Designing a minibinder against an actinomycete phosphopantetheine attachment site

The target, a phosphopantetheine attachment site from Actinomycetes, posed a problem of mixed chemistry. Exposed leucine and methionine side chains offered a nonpolar patch, but beside them lay several acidic residues, an arginine and a polar loop. A binder had to cover the patch while accommodating charged groups that are costly to strip of water.

Target sequence: MSLRDHVIRLVVESSGGAVSLADLDAAGGSLTAVGYGSLAYMRLIDAIENELGVYVDQDADPHALSTVDKLVEFVDG

Starting binder, 68 residues long: PTEAEVDEALYQAYLRLYDYVKEVLKERAPGISKERRREILKGVRRAGIKVMEAVLKPFRELRRALNN

Folding the sequences together gives this model.
Amino acid sequence: MSLRDHVIRLVVESSGGAVSLADLDAAGGSLTAVGYGSLAYMRLIDAIENELGVYVDQDADPHALSTVDKLVEFVDG
Amino acid sequence: PTEAEVDEALYQAYLRLYDYVKEVLKERAPGISKERRREILKGVRRAGIKVMEAVLKPFRELRRALNN
């Protein structure tokens, strides 16, 4: 399973059923476009740290990790 | 207020708590390891998730019942 596929799975799972894979694909990977709430985002960050072994500082930049591509780049990076 | 407005307000409150805990650790425990500080801040995030779940779930149910 690719890193991108893993990130996508975590995005969908952390949404608690609010966002499907099809919804995310239609939005081009944009979390803001699918209406990803802050609770889902906090769950996503927690899941990324625990499953992918990176640290995400909760700085005040709300756009830093707003797309699948940005999340993948962050984990790779 | 809408569910999205409540979600955002709770997130902003969480961010303030997170920053406050970072400042307290910097002032009161400057010698702790980065790993220990990370674990404490992860605990703050997990507490924030629990609070948001506790507030948003009943709020969503109330609004659903009112809208039929």
């Amino acid at each position: 399973m690719s890193l991108r596929d893993h990130v996508i799975r975590l995005v969908v799972e952390s949404s608690g059923g609010a966002v499907s894979l099809a919804d995310l694909d239609a939005a081009g990977g944009s979390l803001t476009a699918v209406g990803y709430g802050s609770l889902a985002y906090m769950r996503l960050i927690d899941a990324i740290e625990n499953e992918l072994g990176v640290y995400v500082d909760q700085d005040a930049d709300p756009h830093a990790l707003s797309t699948v591509d940005k999340l993948v780049e962050f984990v790779d990076g | 207020p809408t569910e999205a407005e409540v979600d955002e307000a709770l997130y902003q409150a969480y961010l303030r708590l997170y920053d406050y805990v970072k400042e307290v650790l910097k002032e009161r425990a400057p010698g702790i390891s980065k790993e220990r500080r990370r674990e404490i801040l992860k605990g703050v995030r997990r507490a924030g998730i629990k609070v948001m779940e506790a507030v948003l779930k009943p709020f969503r149910e109330l609004r659903r019942a009112l809208n039929n």

None of these binders was made or assayed; all structures and binding effects are predictions.

The starting design met the target with two helices. From the first, binder Asp7, Tyr11 and Tyr14 lay along target Ser38 and Met42, while binder Tyr18 and Lys22 reached the target loop running from Tyr55 to Asp59. From the second, binder Ile49, Met52 and Leu56 covered target Leu39, and binder Arg45, Arg46 and Glu53 paired with opposite charges. Each mutant was built from and compared with the best design so far, called the reference. Edits always refer to binder positions.

1. R16A and K34E together were expected to help. Neither position, in the first and second helix respectively, touched the target steadily before or after, although binder Tyr14 gained a hydrogen bond to target Gln58. Lowering the binder's positive charge may have mattered, but the contacts offered no clear explanation. This mutant became the reference.

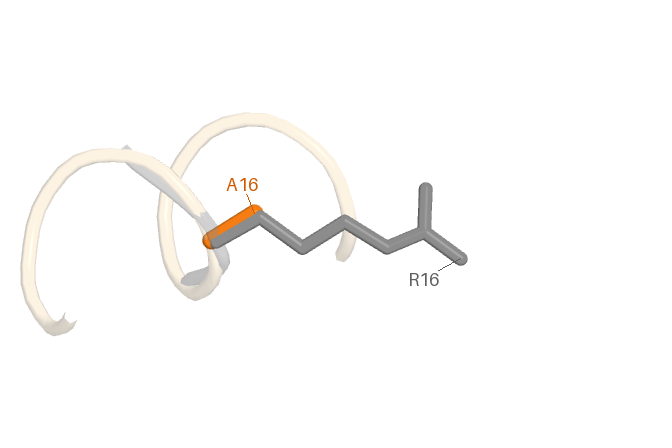
The R16A edit, with no target residue near enough to draw; in close-ups the old side chain is gray, the new one orange and target residues blue. The close-ups each come from a single predicted structure, whose polar contacts are dashed; some don't hold up in repeat predictions, and the text doesn't count them.

2. Y11Q, R45Y and I49F were predicted to be very harmful, and the model could no longer place the binder reliably. In the reference, binder Tyr11 and Ile49 had flanked target Met42, while binder Arg45 formed salt bridges with target Asp46 and Glu49. Losing that charge while reshaping the central packing was plausibly too much, though no single edit could be blamed.

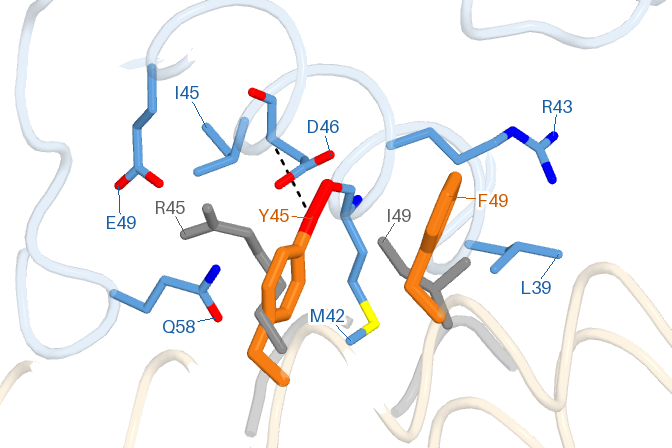
R45Y and I49F, shown with target Leu39, Met42, Arg43, Asp46 and Glu49.

3. Y18K with A29V was predicted to be harmless, with no gain either. Binder Tyr18 had hydrogen-bonded to target Tyr55 and the backbone of target Gln58; the lysine instead paired with target Asp59, while binder Lys22 lost its bridge to target Asp57. The exchange appeared roughly even, and binder position 29, in a loop, stayed off the interface. The reference was unchanged.

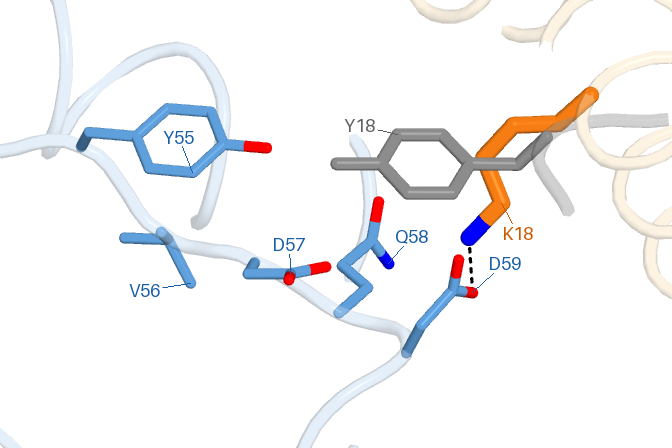
Y18K beside the target loop from Tyr55 to Asp59.

4. The mutant carrying Y11F, Y14I and G48Q was less likely to bind, by the model. Binder Phe11 preserved the tyrosine's packing on target Ser38 and Met42, but binder Ile14 hardly reached target Met42 or Gln58. The new glutamine at binder position 48 hydrogen-bonded to target Gln58, yet binder Met52 also slipped off target Met42. Thinner coverage of that methionine was a likely cost.

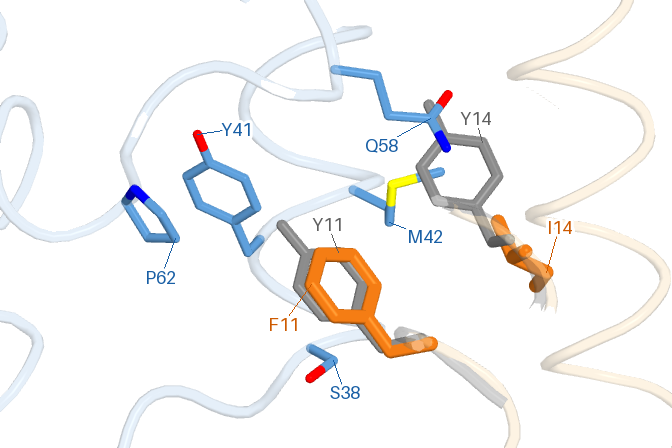
Y11F and Y14I, with target Ser38, Met42 and Gln58.

5. The calculation disfavored D7L with R45N. Binder Asp7 had hydrogen-bonded to the side chain of target Ser38 and the backbone of target Ser38 and Leu39. These residues begin a helix, where exposed backbone NH groups suit a carboxylate; leucine could accept no such bonds and lost contact. Binder Asn45 found hydrogen bonds to target Gln58 and the target Met42 backbone, but gave up the arginine's salt bridges. Either loss could have been responsible.

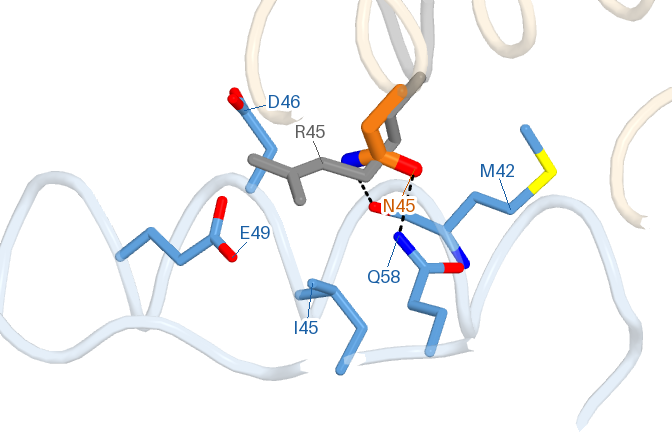
R45N among target Met42, Asp46, Glu49 and Gln58.

6. D7E, Y18V and M52R were expected to hurt badly, leaving no trustworthy arrangement of the complex. Glutamate kept the charge of binder Asp7 but changed its reach, and valine removed the hydrogen bonds of binder Tyr18. Arginine put a charge where binder Met52 had rested on target Ser38, Leu39 and Met42. That mostly nonpolar surface seemed a poor home for it, although its effect was not isolated.

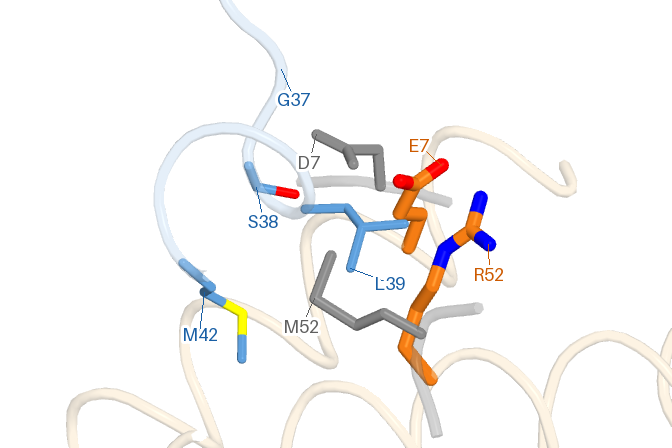
D7E and M52R near target Gly37, Ser38, Leu39 and Met42.

7. With K42F and I49V, the binder was far less likely to bind, by the model. Binder Phe42 lay against target Asp46 in place of the lysine's hydrogen bond to target Asn50. Binder Val49, one carbon smaller than isoleucine, kept target Leu39 and Met42 but no longer reached target Arg43. A looser center and a nonpolar ring beside a carboxylate may both have contributed.

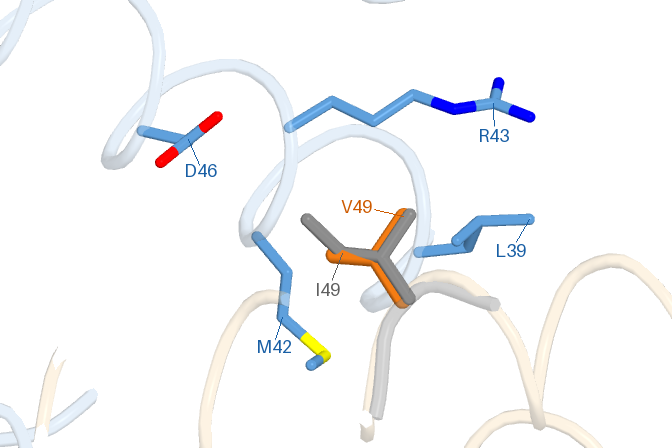
I49V facing target Leu39, Met42, Arg43 and Asp46.

8. Y18R and I49L were predicted to be harmful. Binder Arg18 only grazed target Gln58, losing the tyrosine's hydrogen bonds without forming the salt bridge that lysine had. Binder Leu49 shifted off target Leu39 toward target Asp46. Leucine and isoleucine are the same size, so this shift suggested that the position of the branch mattered for fit.

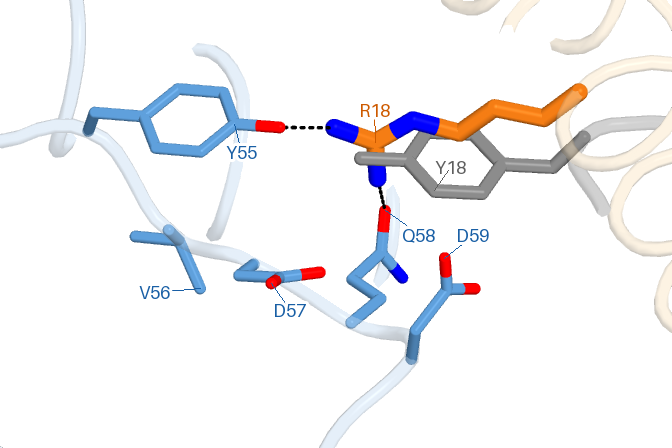
Y18R alongside target Tyr55, Asp57, Gln58 and Asp59.

9. Y11R combined with L56S was strongly disfavored by the calculation. Binder Arg11 still lay on target Ser38 and Met42, but the small, polar serine abandoned the contact that binder Leu56 had made with target Leu39. Binder Asp7 also lost its hold on target Ser38, which bonded to binder Glu8 instead. The pair appeared to weaken both the helix-end anchor and the cover over the nonpolar patch.

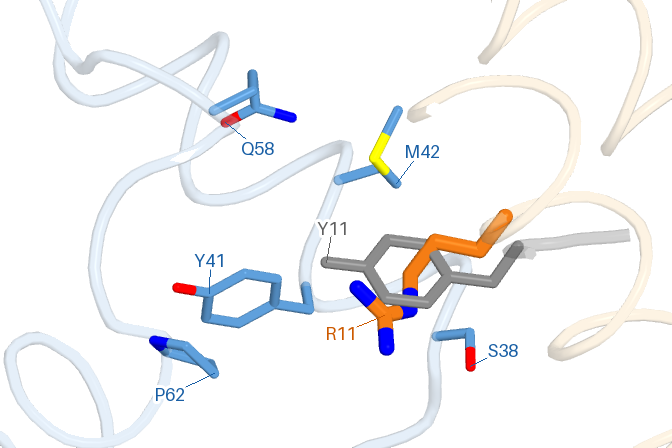
Y11R with target Ser38, Tyr41, Met42 and Pro62.

10. D7Y, R38K and R45K were expected to hurt. Binder Tyr7 made none of the aspartate's hydrogen bonds and merely brushed target Ser38. Binder Lys38 rested on target Tyr55 as arginine had. Binder Lys45 kept the bridge to target Glu49 but turned from target Asp46 toward the loop, suggesting that arginine's broad guanidinium group was better at spanning the acids.

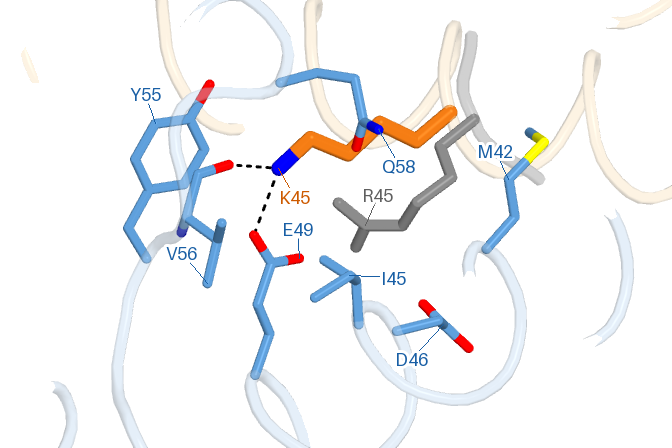
R45K with target Asp46, Glu49, Tyr55 and Val56.

11. The model rated the mutant with Y11Q and R60Q less likely to bind. Binder Gln11 hydrogen-bonded to target Ser38 and touched target Pro62, but left target Met42, which the tyrosine ring had covered. Binder Asp7 also lost its bond to the target Leu39 backbone. Since binder position 60 made no steady contact in either form, the missing ring was the likelier cause.

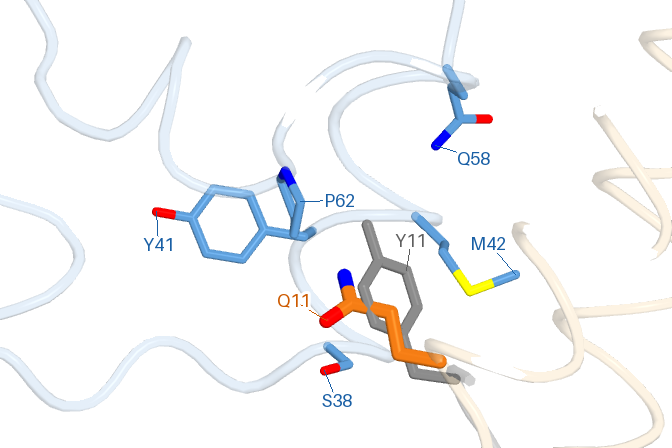
Y11Q near target Ser38, Met42 and Pro62.

12. R38Y with L41F was disfavored by the calculation. Binder Tyr38 stayed against target Tyr55 and added a hydrogen bond to target Glu49. However, binder Phe41 lost the leucine's faint contact with target Tyr55, and binder Lys42 released target Asn50. These small changes did not clearly explain the result, though removing a positive charge near an acidic surface may have contributed.

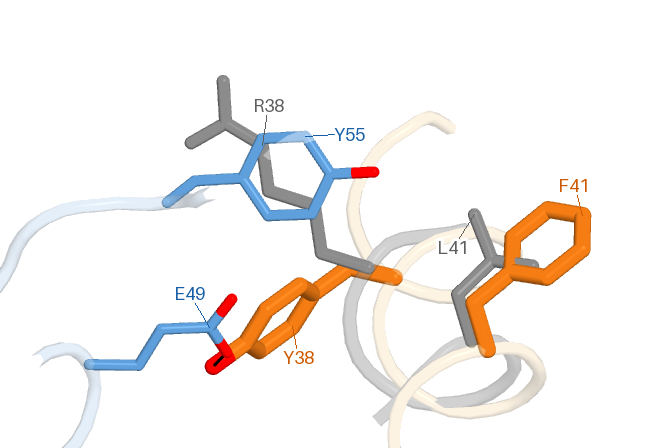
R38Y and L41F beside target Glu49 and Tyr55.

13. L41Q, R45F and E53Y were predicted to be harmful. Binder Phe45 packed broadly, including on target Met42 and Ile45, but could not pair with the target's acids. Binder Tyr53 kept target Leu39 and lost the salt bridge to target Arg43, while binder Gln41 made no steady contact. Added packing, and a new bridge from binder Lys42 to target Glu49, apparently fell short of repaying these losses and weaker contact with target Gln58.

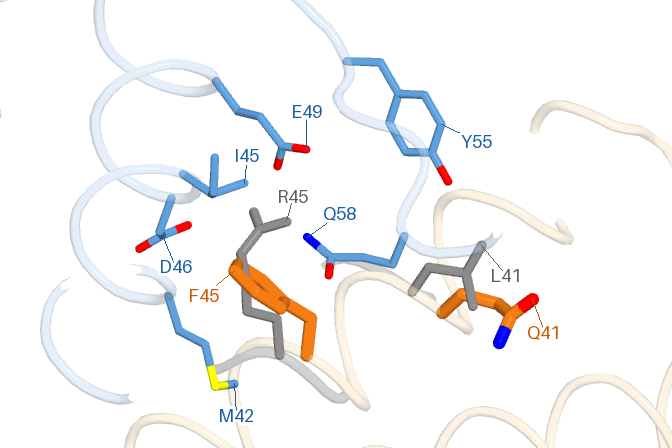
R45F and L41Q, with target Met42, Ile45, Asp46, Glu49 and Tyr55.

14. G48N and E53K were expected to hurt. The charge reversal put binder Lys53 close to target Arg43, turning an attraction into a probable repulsion. Binder Asn48 settled on target Met42 while binder Met52 lost contact with it. Glutamine at binder position 48 had coincided with the same loss, hinting at limited room there.

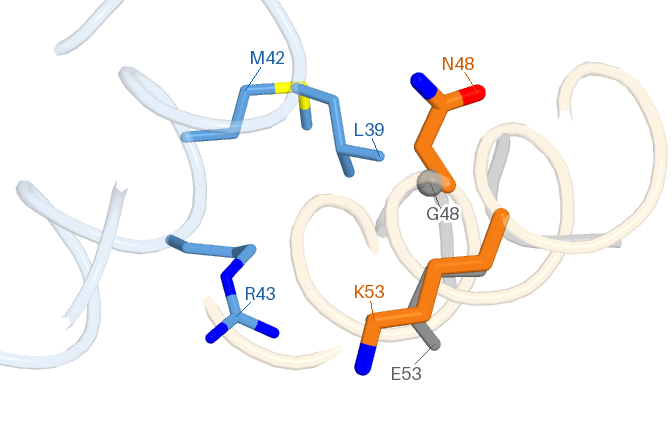
E53K and G48N facing target Leu39, Met42 and Arg43.

15. K22H plus L56M left the binder less likely to bind, by the model. Binder Lys22 had bridged target Asp57 and Asp59, whereas histidine, shorter and mostly neutral, scarcely reached the latter. Binder Met56, though nonpolar, did not keep the leucine's contact with target Leu39. The interface thus loosened at opposite ends, and the costs could not be separated.

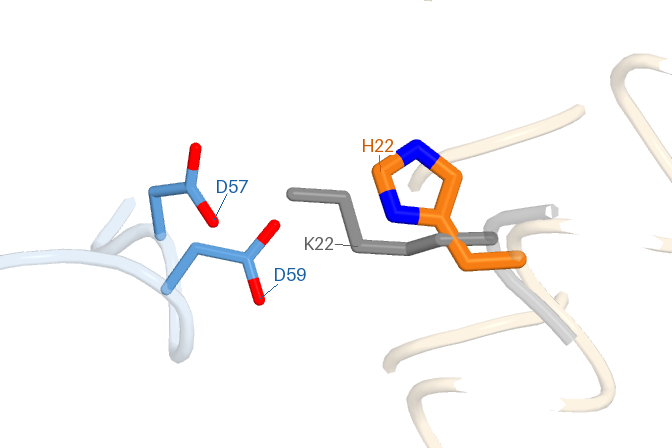
K22H near target Asp57 and Asp59.

16. The calculation disfavored L15A with K22F. Binder Ala15 gave up only a marginal contact with target Gln58, but binder Phe22 lost the lysine's salt bridges and made no steady contact at all. Together with the histidine result, this suggested that the acidic loop preferred a long, positive side chain here.

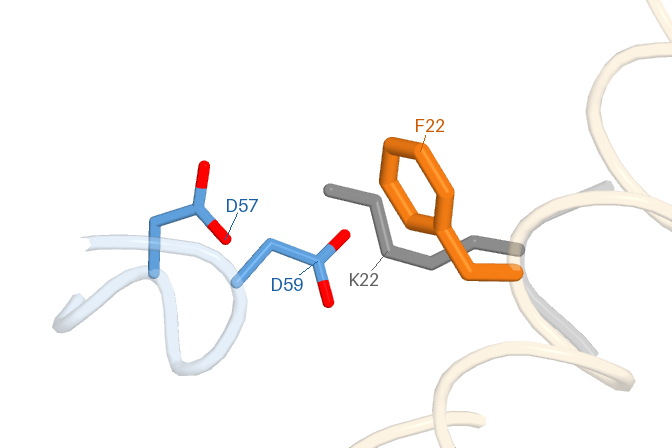
K22F with target Asp57 and Asp59.

17. T2S, Y18K and G48A were predicted to be helpful. Binder Lys18 again traded the tyrosine's loop contacts for a salt bridge to target Asp59. Binder position 2 stayed off the interface, and binder Ala48, like glycine, only skimmed target Met42. Because Y18K had brought no gain in mutant 3, the other edits may have mattered more. Alanine generally stabilizes a helix better than glycine, but its contribution was not isolated. The mutant became the reference, with all three edits.

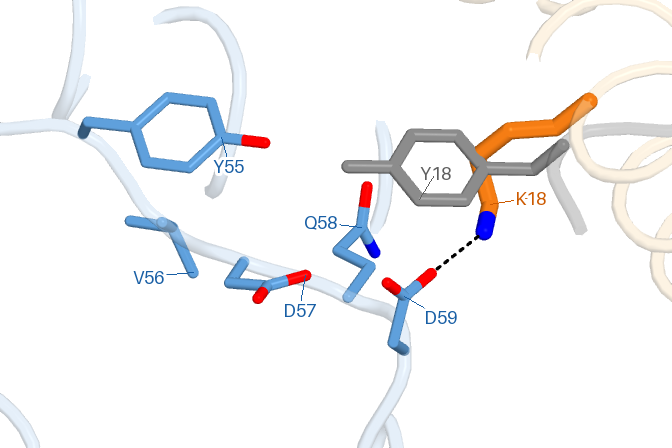
Y18K with target Tyr55, Asp57, Gln58 and Asp59.

18. K18V and R37A were favored by the calculation. Binder Val18 exchanged the salt bridge to target Asp59 for packing on target Gln58. Binder Ala37 dropped the arginine's slight contact with target Tyr55, and binder Asp7 gained contact with target Gly37. An exposed salt bridge can be worth little, so compact packing may have served as well, though either edit could have supplied the gain. Valine's acceptance here also pointed toward D7E or M52R as the trouble in mutant 6. Both edits were kept.

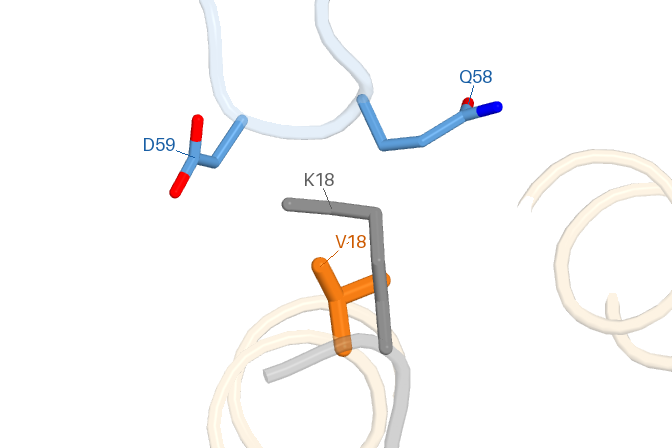
K18V beside target Gln58 and Asp59.

That last mutant was the best overall, predicted to be far more likely to bind than the start, with a confidently modelled interface. It differed from the start by T2S, R16A, Y18V, K34E, R37A and G48A.

Final binder: PSEAEVDEALYQAYLALVDYVKEVLKERAPGISEERAREILKGVRRAAIKVMEAVLKPFRELRRALNN

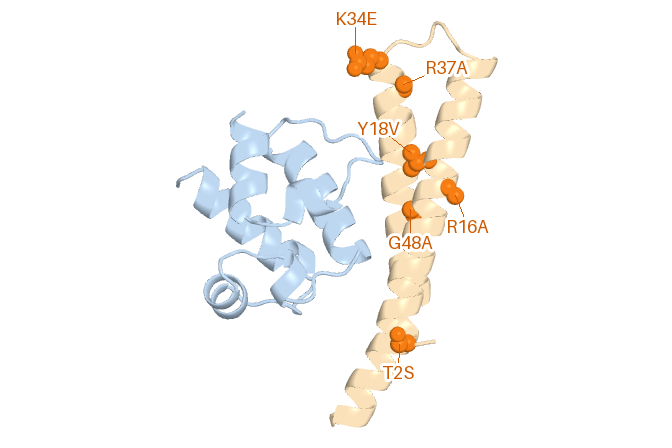
The final complex, with the target pale blue, the binder pale orange and side chains that differ from the start as orange spheres.

Because edits always came in groups, the lessons for individual positions remained inferences. The predictions favored covering target Leu39 and Met42 with binder Ile49, Met52 and Leu56 and the rings of binder Tyr11 and Tyr14. Around that center, they favored binder Asp7 at the start of the target Ser38 helix, binder Arg45 against target Asp46 and Glu49, binder Glu53 against target Arg43, and binder Lys22 against target Asp57 and Asp59. Binder Arg46, never edited, also paired with target Asp46.

The gains came with edits at the margins or away from the interface, and the best design had compact residues at binder positions 18 and 48. The predictions argued against shrinking, reshaping or charging the nonpolar center, replacing the aspartate anchor, exchanging well-paired charges for aromatic rings, or placing a positive charge opposite target Arg43.